Minibinder design against a DUF3168 domain-containing protein

The target was a DUF3168 domain-containing protein from Bacillota, possibly a single domain of it.

Target sequence: MLDVKTWLETTGLDVGYVSFESPPPLPYIVYMEDVDCFGSDFSNDLVDRSFSVELYSRKPGSNAENLIEALLDEKAFNYTKNTMWLSSERCHMTVYNFTFTERK

Starting minibinder: EEERDRHGGEDPEEVFFYLIKFLLKRFLRFLADNGDSDGGDEIRRRYYRRLQDYYEYFLQAREERREER

Structure prediction before any mutation:
């Protein structure tokens, strides 16, 4: 199965699962995974893996976006991309959402 | 096919749903780790602040979708 944390770390950015206790300097990545198992998953060994990859950055349109998108494009994942300002964090967040199926 | 600066097909309600889904997942994990202590109040405050940011994003995205009609 794809090790998503290590895969994202090839960008050279700090990567945290779910959160950082103390956020590193911008930019950095936080990701989360949600796994959907079906009643027949034991018989066919397939799982759907859903991810939310959050890039925190000072400005939108950063080089960090290009690095993440190159990884997603290399895997040919279908993803959505949304960028917003977080007043609570005083930075931008770009979130990528994608899902893929893997065999155990 | 050439992508423009503006991307069609985004549904503000679906985006908001995924934002909330993963925010809730993050929140519940923090509570499981820390929910019995005074740290729980800080976790709740962080959740509310982030939720407010997401809701403002949702309202803005919905308004922009309406204007495109």

All structures and outcomes here came from computer prediction, and none was confirmed by experiment.

The first round swapped the binder's R to Y at position 29 and R to K at position 62. The predicted outlook for binding was neutral. In the first helix, Y29 lay against target V18 just as the arginine had, while position 62, in the second helix, made no lasting contact with either side chain. The starting design was kept.

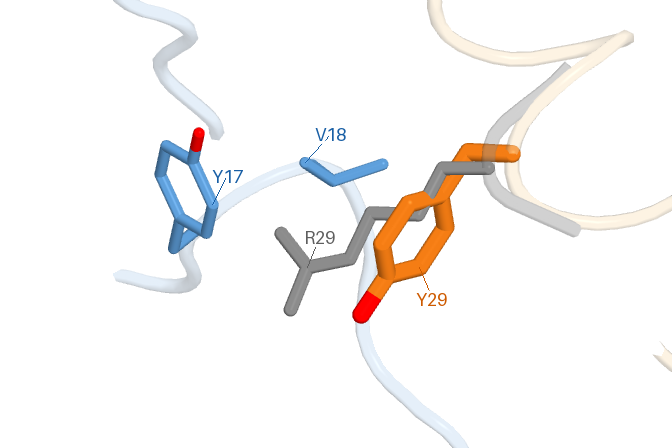
R to Y at position 29 beside target Y17 and V18, with the old side chain in gray, the new one in orange and target residues in blue. Each close-up shows one of several predicted models, with close polar atoms joined by dashes; a bond that most other predictions lack is treated as absent in the text.

Round 2 swapped L to D at position 19, F to K at 22, R to Q at 29 and R to T at 49. In the prediction, this variant performed far worse than the starting design and could not be placed reliably on the target. L19 had rested on target M84, and F22 on target M32, D34, F51 and S52. Charging two hydrophobic contact residues probably carried a cost, though the lost arginines, which had met target V18 and S88, may have mattered too.

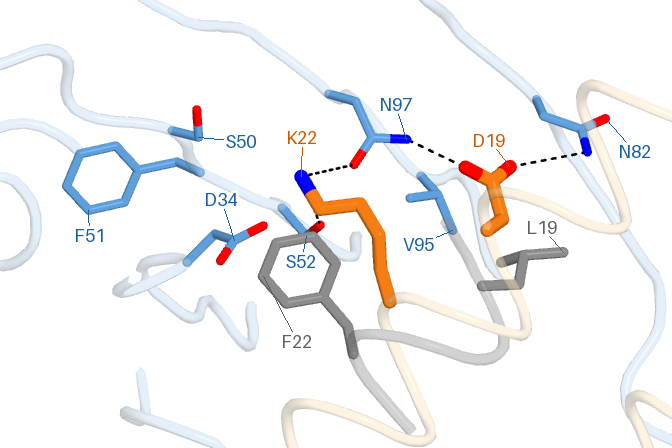
F to K at position 22 and L to D at 19, with target D34, F51, S52 and N82.

Round 3 introduced only L to I at position 19, and the result was a steep decline in predicted binding. The leucine had packed against target M84, whereas isoleucine gave no dependable complex. The two are equally large and similarly hydrophobic, but isoleucine branches closer to the backbone, so the site appeared sensitive to shape.

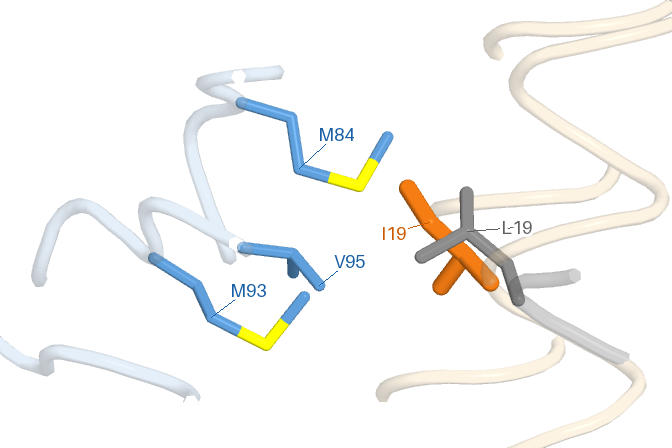
L to I at position 19, with target M84, M93 and V95.

In round 4, grafting R to T at position 26 onto the starting design loosened its modelled grip. R26 had hydrogen-bonded to the backbone of target V18, lain against V18 and M32, and formed a salt bridge with E54. The binder now sat differently, with T26 just grazing target Y17, E33 and D34. Threonine presumably lacked the reach and charge to anchor the helix.

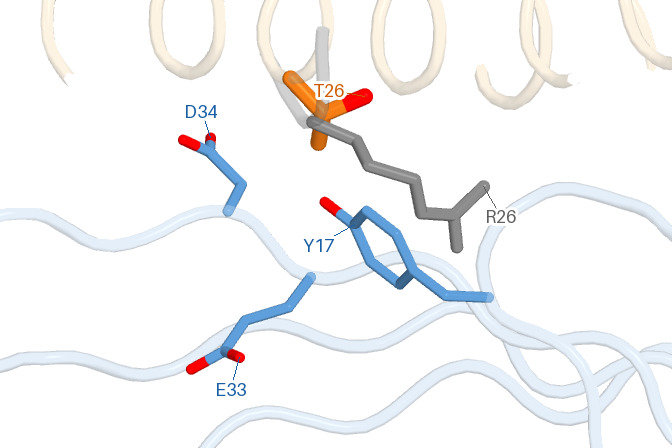
R to T at position 26 near target Y17, E33 and D34, with the old binder laid onto the new pose.

Round 5 combined Y to Q at position 18 with R to Y at 29, and the variant was predicted to bind more strongly than the starting design. Y29 packed against target Y17 as well as V18, although binder K21 lost its packing on target D34. Because the tyrosine had brought no gain in round 1, Q18 probably contributed, alone or together with it. The contacts did not show how, since position 18 only brushed target N97 before and after. This became the best design so far.

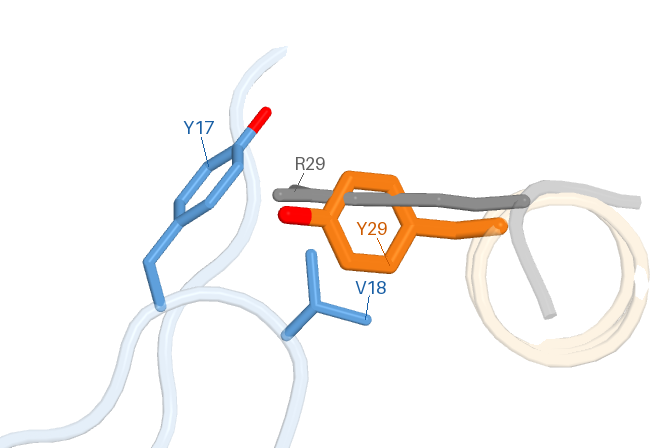
R to Y at position 29, with target Y17 and V18.

Round 6 swapped K to H at position 21, F to L at 22, K to E at 25 and R to T at 50. For predicted binding, the set was highly detrimental, leaving no credible binding position. Both lysines had formed salt bridges with target D34, which a glutamate might repel. The variant also gave up the broad contact of F22 and the bonds from R50 to target Y56 and E89, so no single swap could be blamed.

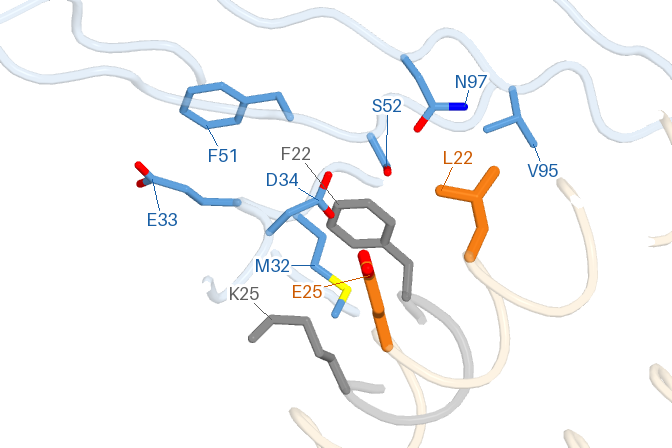
F to L at position 22 and K to E at 25, with target M32, D34, F51 and S52.

Round 7 changed the second helix, with R to A at position 50 and D to E at 53. The predicted outlook was strongly negative, and the binder's placement became uncertain. Besides bonding to target Y56 and E89, R50 had packed on Y56 and L86, which alanine is too short to replicate. D53 had hydrogen-bonded to the backbone of target S87 and S88 and to the S88 side chain. Glutamate kept the charge but may have been too long for that loop.

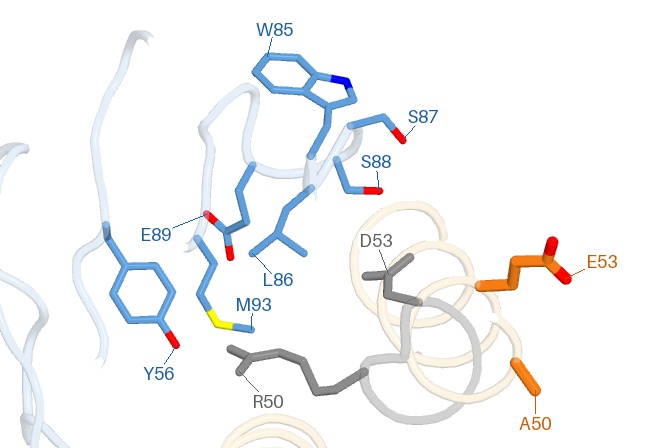
D to E at position 53 and R to A at 50, with target Y56, L86, S87, S88 and E89.

Round 8 tried R to Y at position 26, which performed worse in the model than the best design so far. The ring preserved the packing on target V18 and M32, but the backbone hydrogen bond and the salt bridge to target E54 disappeared. As with threonine, the loss suggested that arginine's charged tip mattered, and here bulk did not replace it.

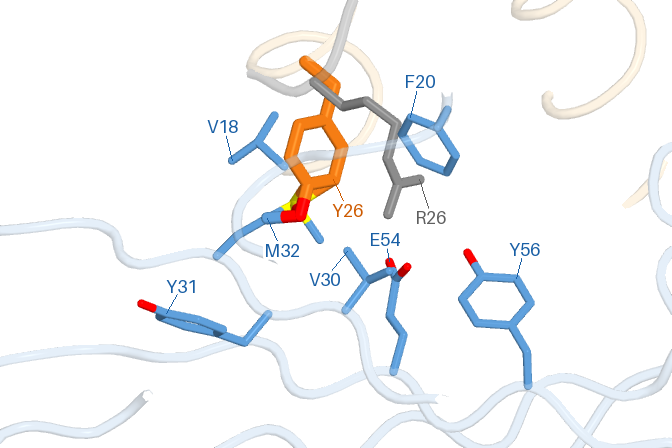
R to Y at position 26, with target V18, M32 and E54.

Introducing F to L at position 22 and Y to F at 57 in round 9 brought a decline in predicted binding. L22 only skimmed target M32, S52 and N97, where the ring had packed broadly. F57 stayed on target M84 but, lacking a hydroxyl, lost the hydrogen bond to N82, along with its packing there. Binder Y29 also slipped off target Y17. Either swap could have been responsible.

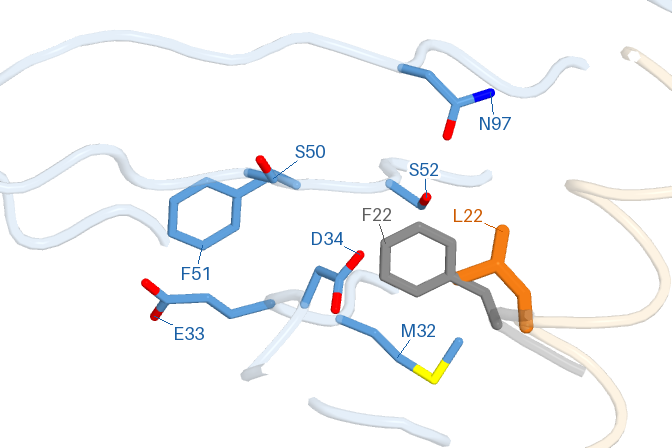
F to L at position 22, with target M32, D34, S52 and N97.

Round 10 grafted on K to P at position 25, which greatly loosened the modelled grip. K25 had packed and formed a salt bridge with target D34, and the variant had no well-defined position on the target. Proline cannot donate a helical backbone hydrogen bond, so distortion of the first helix was a likelier cause than the missing charge.

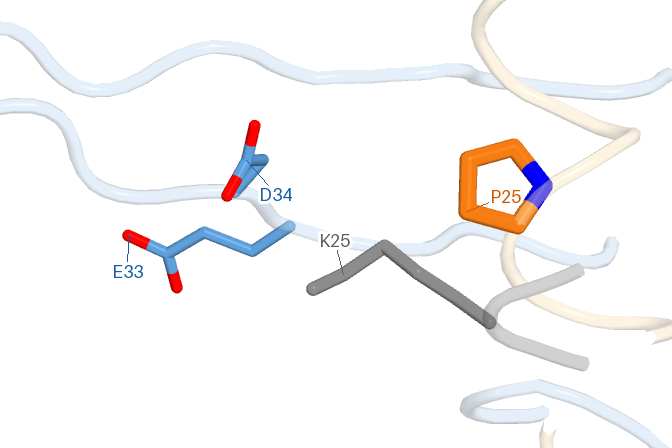
K to P at position 25 near target E33 and D34, with the variant laid onto the earlier design's pose.

Round 11 swapped K to N at position 25, Y to S at 29, R to N at 50 and D to E at 53. This variant was predicted to bind far less strongly than the best design so far, with no reliable docking. Shorter side chains replaced those that had reached target D34, Y17, V18, Y56 and E89. Positions 50 and 53 again changed together, so their roles remained entangled.

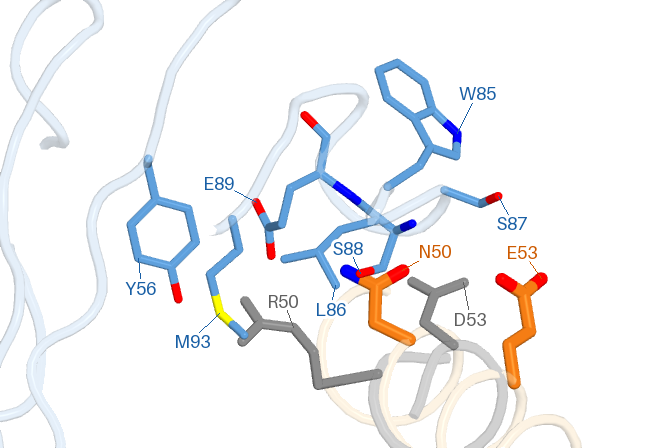
R to N at position 50 and D to E at 53 near target Y56, S87, S88 and E89, with the variant laid onto the earlier design's pose.

Round 12 swapped E to Q at position 10, Q to K at 18, L to Y at 19 and K to M at 21. Together they were very detrimental to predicted binding, and no convincing complex emerged. E10, in a binder loop, had contacted target T80 and N82, while K21 had paired with target D34, a salt bridge methionine cannot make. Given round 3, a poor fit of tyrosine against target M84 was a plausible but unproven cause.

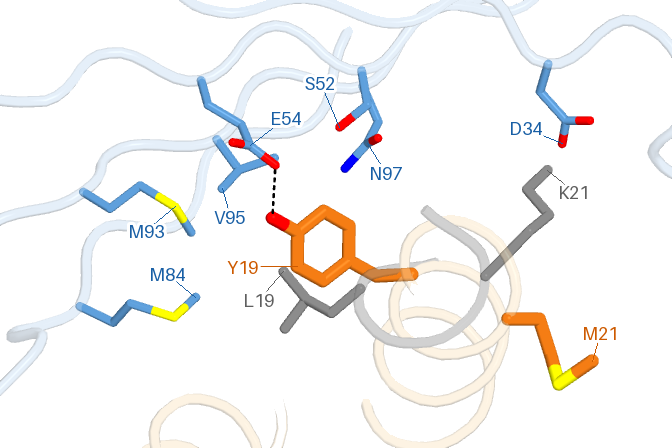
L to Y at position 19 and K to M at 21, with target D34, M84, M93 and V95.

Round 13 paired F to L at position 22 with Y to H at 57, and the predicted outlook was negative. L22 packed only on target S52. H57 kept contact with target M84 but not N82, perhaps because it was too short. As in round 9, weaker packing and a lost hydrogen bond came together.

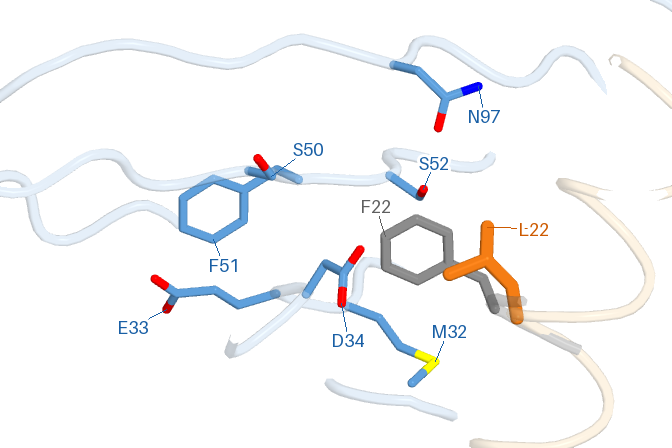
F to L at position 22, with target M32, D34, F51 and S52.

With R to F at position 26 and Y to V at 29, the round 14 variant performed far worse in the prediction than the best design so far. F26 lay on target V18 and M32 without arginine's polar bonds, and the smaller V29 lost touch with target Y17 and V18. Binder Y57 also lost its hydrogen bond to target N82. A new salt bridge from binder R50 to target E54 evidently did not compensate.

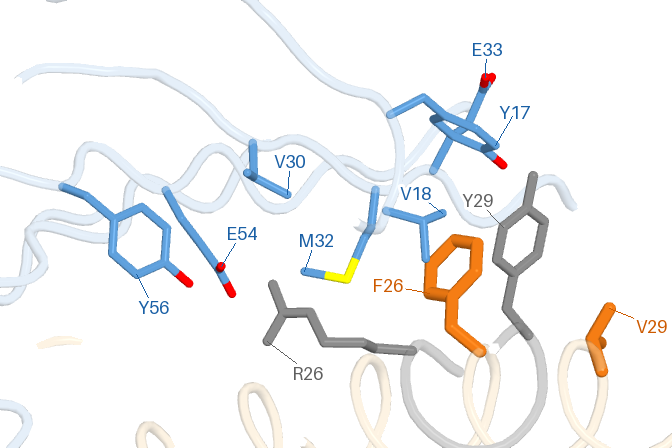
R to F at position 26 and Y to V at 29, with target Y17, V18, M32 and E54.

Round 15 introduced F to R at position 30, and predicted binding improved. The contacts offered little explanation, since both side chains only grazed target S19 and binder Y29 lost its packing on target Y17. A flexible, polar residue may simply have suited the edge of the interface better. The swap was carried forward.

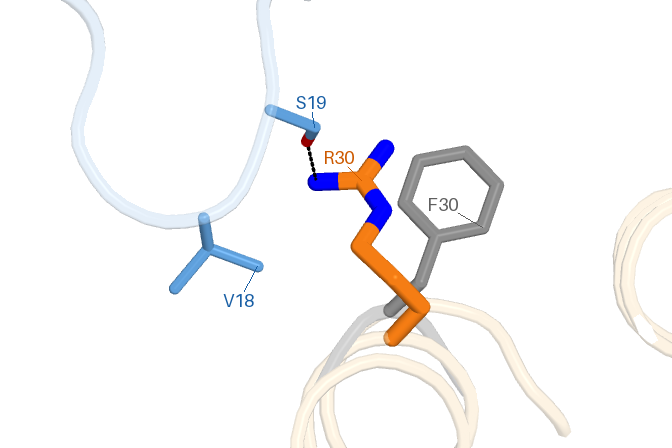
F to R at position 30, with target V18 and S19.

Round 16 grafted on E to Q at position 10, D to K at 33, N to H at 34 and R to A at 49, which tightened the modelled grip. Position 10 went from packing on target T80 to hydrogen-bonding with N82. H34 came just within reach of target E21, K33 made no persistent contact, and A49 brushed target S88 as the arginine had. Binder F22 lost its contact with target E33. No swap could be credited individually, and all four entered the best design so far.

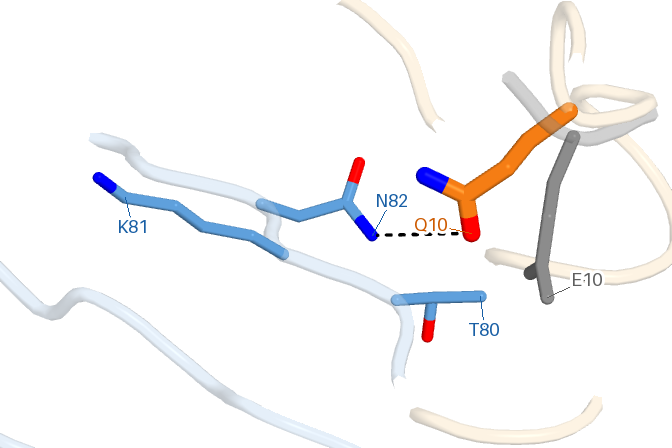
E to Q at position 10, with target T80, K81 and N82.

Round 17 swapped R to T at position 4, and the variant was predicted to bind about as strongly as the best design so far. Neither side chain in this binder loop engaged the target consistently, although binder F22 regained contact with target E33. The swap was not kept.

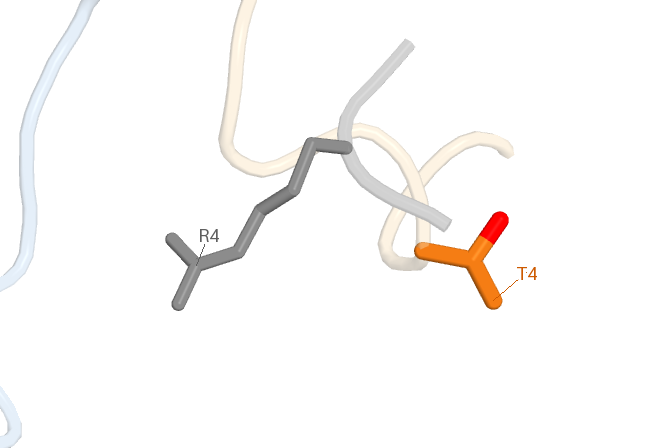
R to T at position 4, with the old binder laid onto the new pose and no target residue close enough to draw.

In round 18, F to N at position 22 was neutral for predicted binding. Asparagine stayed against target M32 and traded the ring's packing on D34 and S52 for a hydrogen bond to S52. Binder K25 gained contact with target M32 as R26 lost it, and binder Y57 stopped packing on target N82. A ring was therefore not essential in this design, perhaps because the hydrogen bond offset the lost packing, which leucine could not have done. F22 was retained.

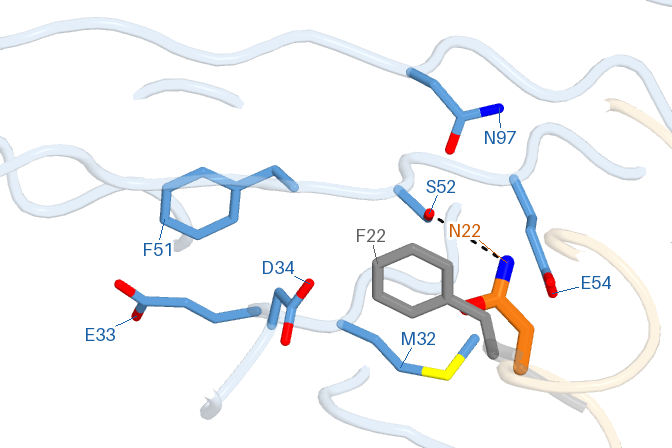
F to N at position 22, with target M32, D34 and S52.

Round 19 swapped K to I at position 25 and E to R at 68, with a neutral predicted outlook. By then K25 only grazed target E33 and D34, so there was probably little to lose. I25 packed on D34, binder H34 gained a hydrogen bond to target E21, and position 68 stayed clear of the target. Neither swap was kept.

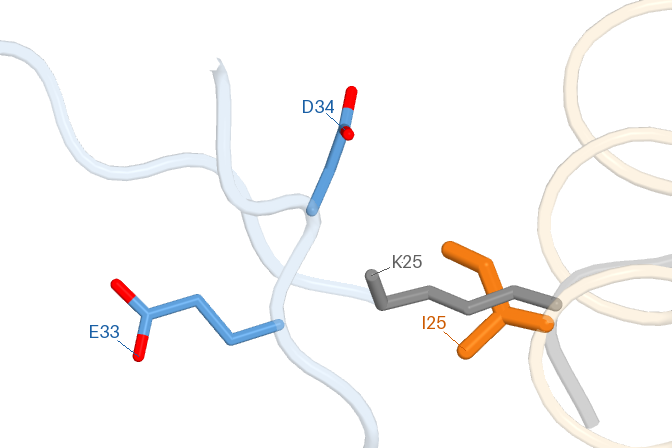
K to I at position 25, with target E33 and D34.

The best design overall came from round 16 and was predicted to bind far better than the start, with a confidently modelled interface. It carried the new residues Q10, Q18, Y29, R30, K33, H34 and A49.

Final minibinder: EEERDRHGGQDPEEVFFQLIKFLLKRFLYRLAKHGDSDGGDEIRRRYYARLQDYYEYFLQAREERREER

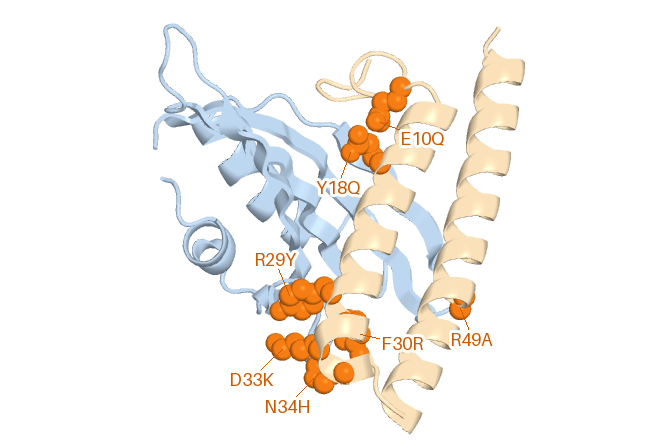
The whole final complex, with the target in pale blue, the binder in pale orange and side chains that differ from the start as orange spheres.

The predictions favored two helices laid across the target's strands and neighboring loops. On the first helix, the clearest preferences were leucine at position 19 against target M84, and arginine at 26 bonding to target E54 and the V18 backbone. Position 22 accepted either phenylalanine packed on target M32, D34 and S52, or asparagine bonded to S52. In the final model, binder K21 paired with target D34, Y29 covered target Y17 and V18, R30 bonded to target S19, and Q10 and V15 met target N82.

On the second helix, the predictions favored keeping R50 for target Y56 and E89, the short acidic D53 for the target's S87 and S88 loop, and Y57 for target N82 and M84, although none was changed alone. Binder Y54 added packing on target M84 and M93, and R46 a salt bridge to target E89. Binder positions 4, 62 and 68 appeared tolerant. The predictions argued against isoleucine at 19, proline at 25, and short or aromatic uncharged residues at 26, and less conclusively against leucine at 22 and glutamate at 53.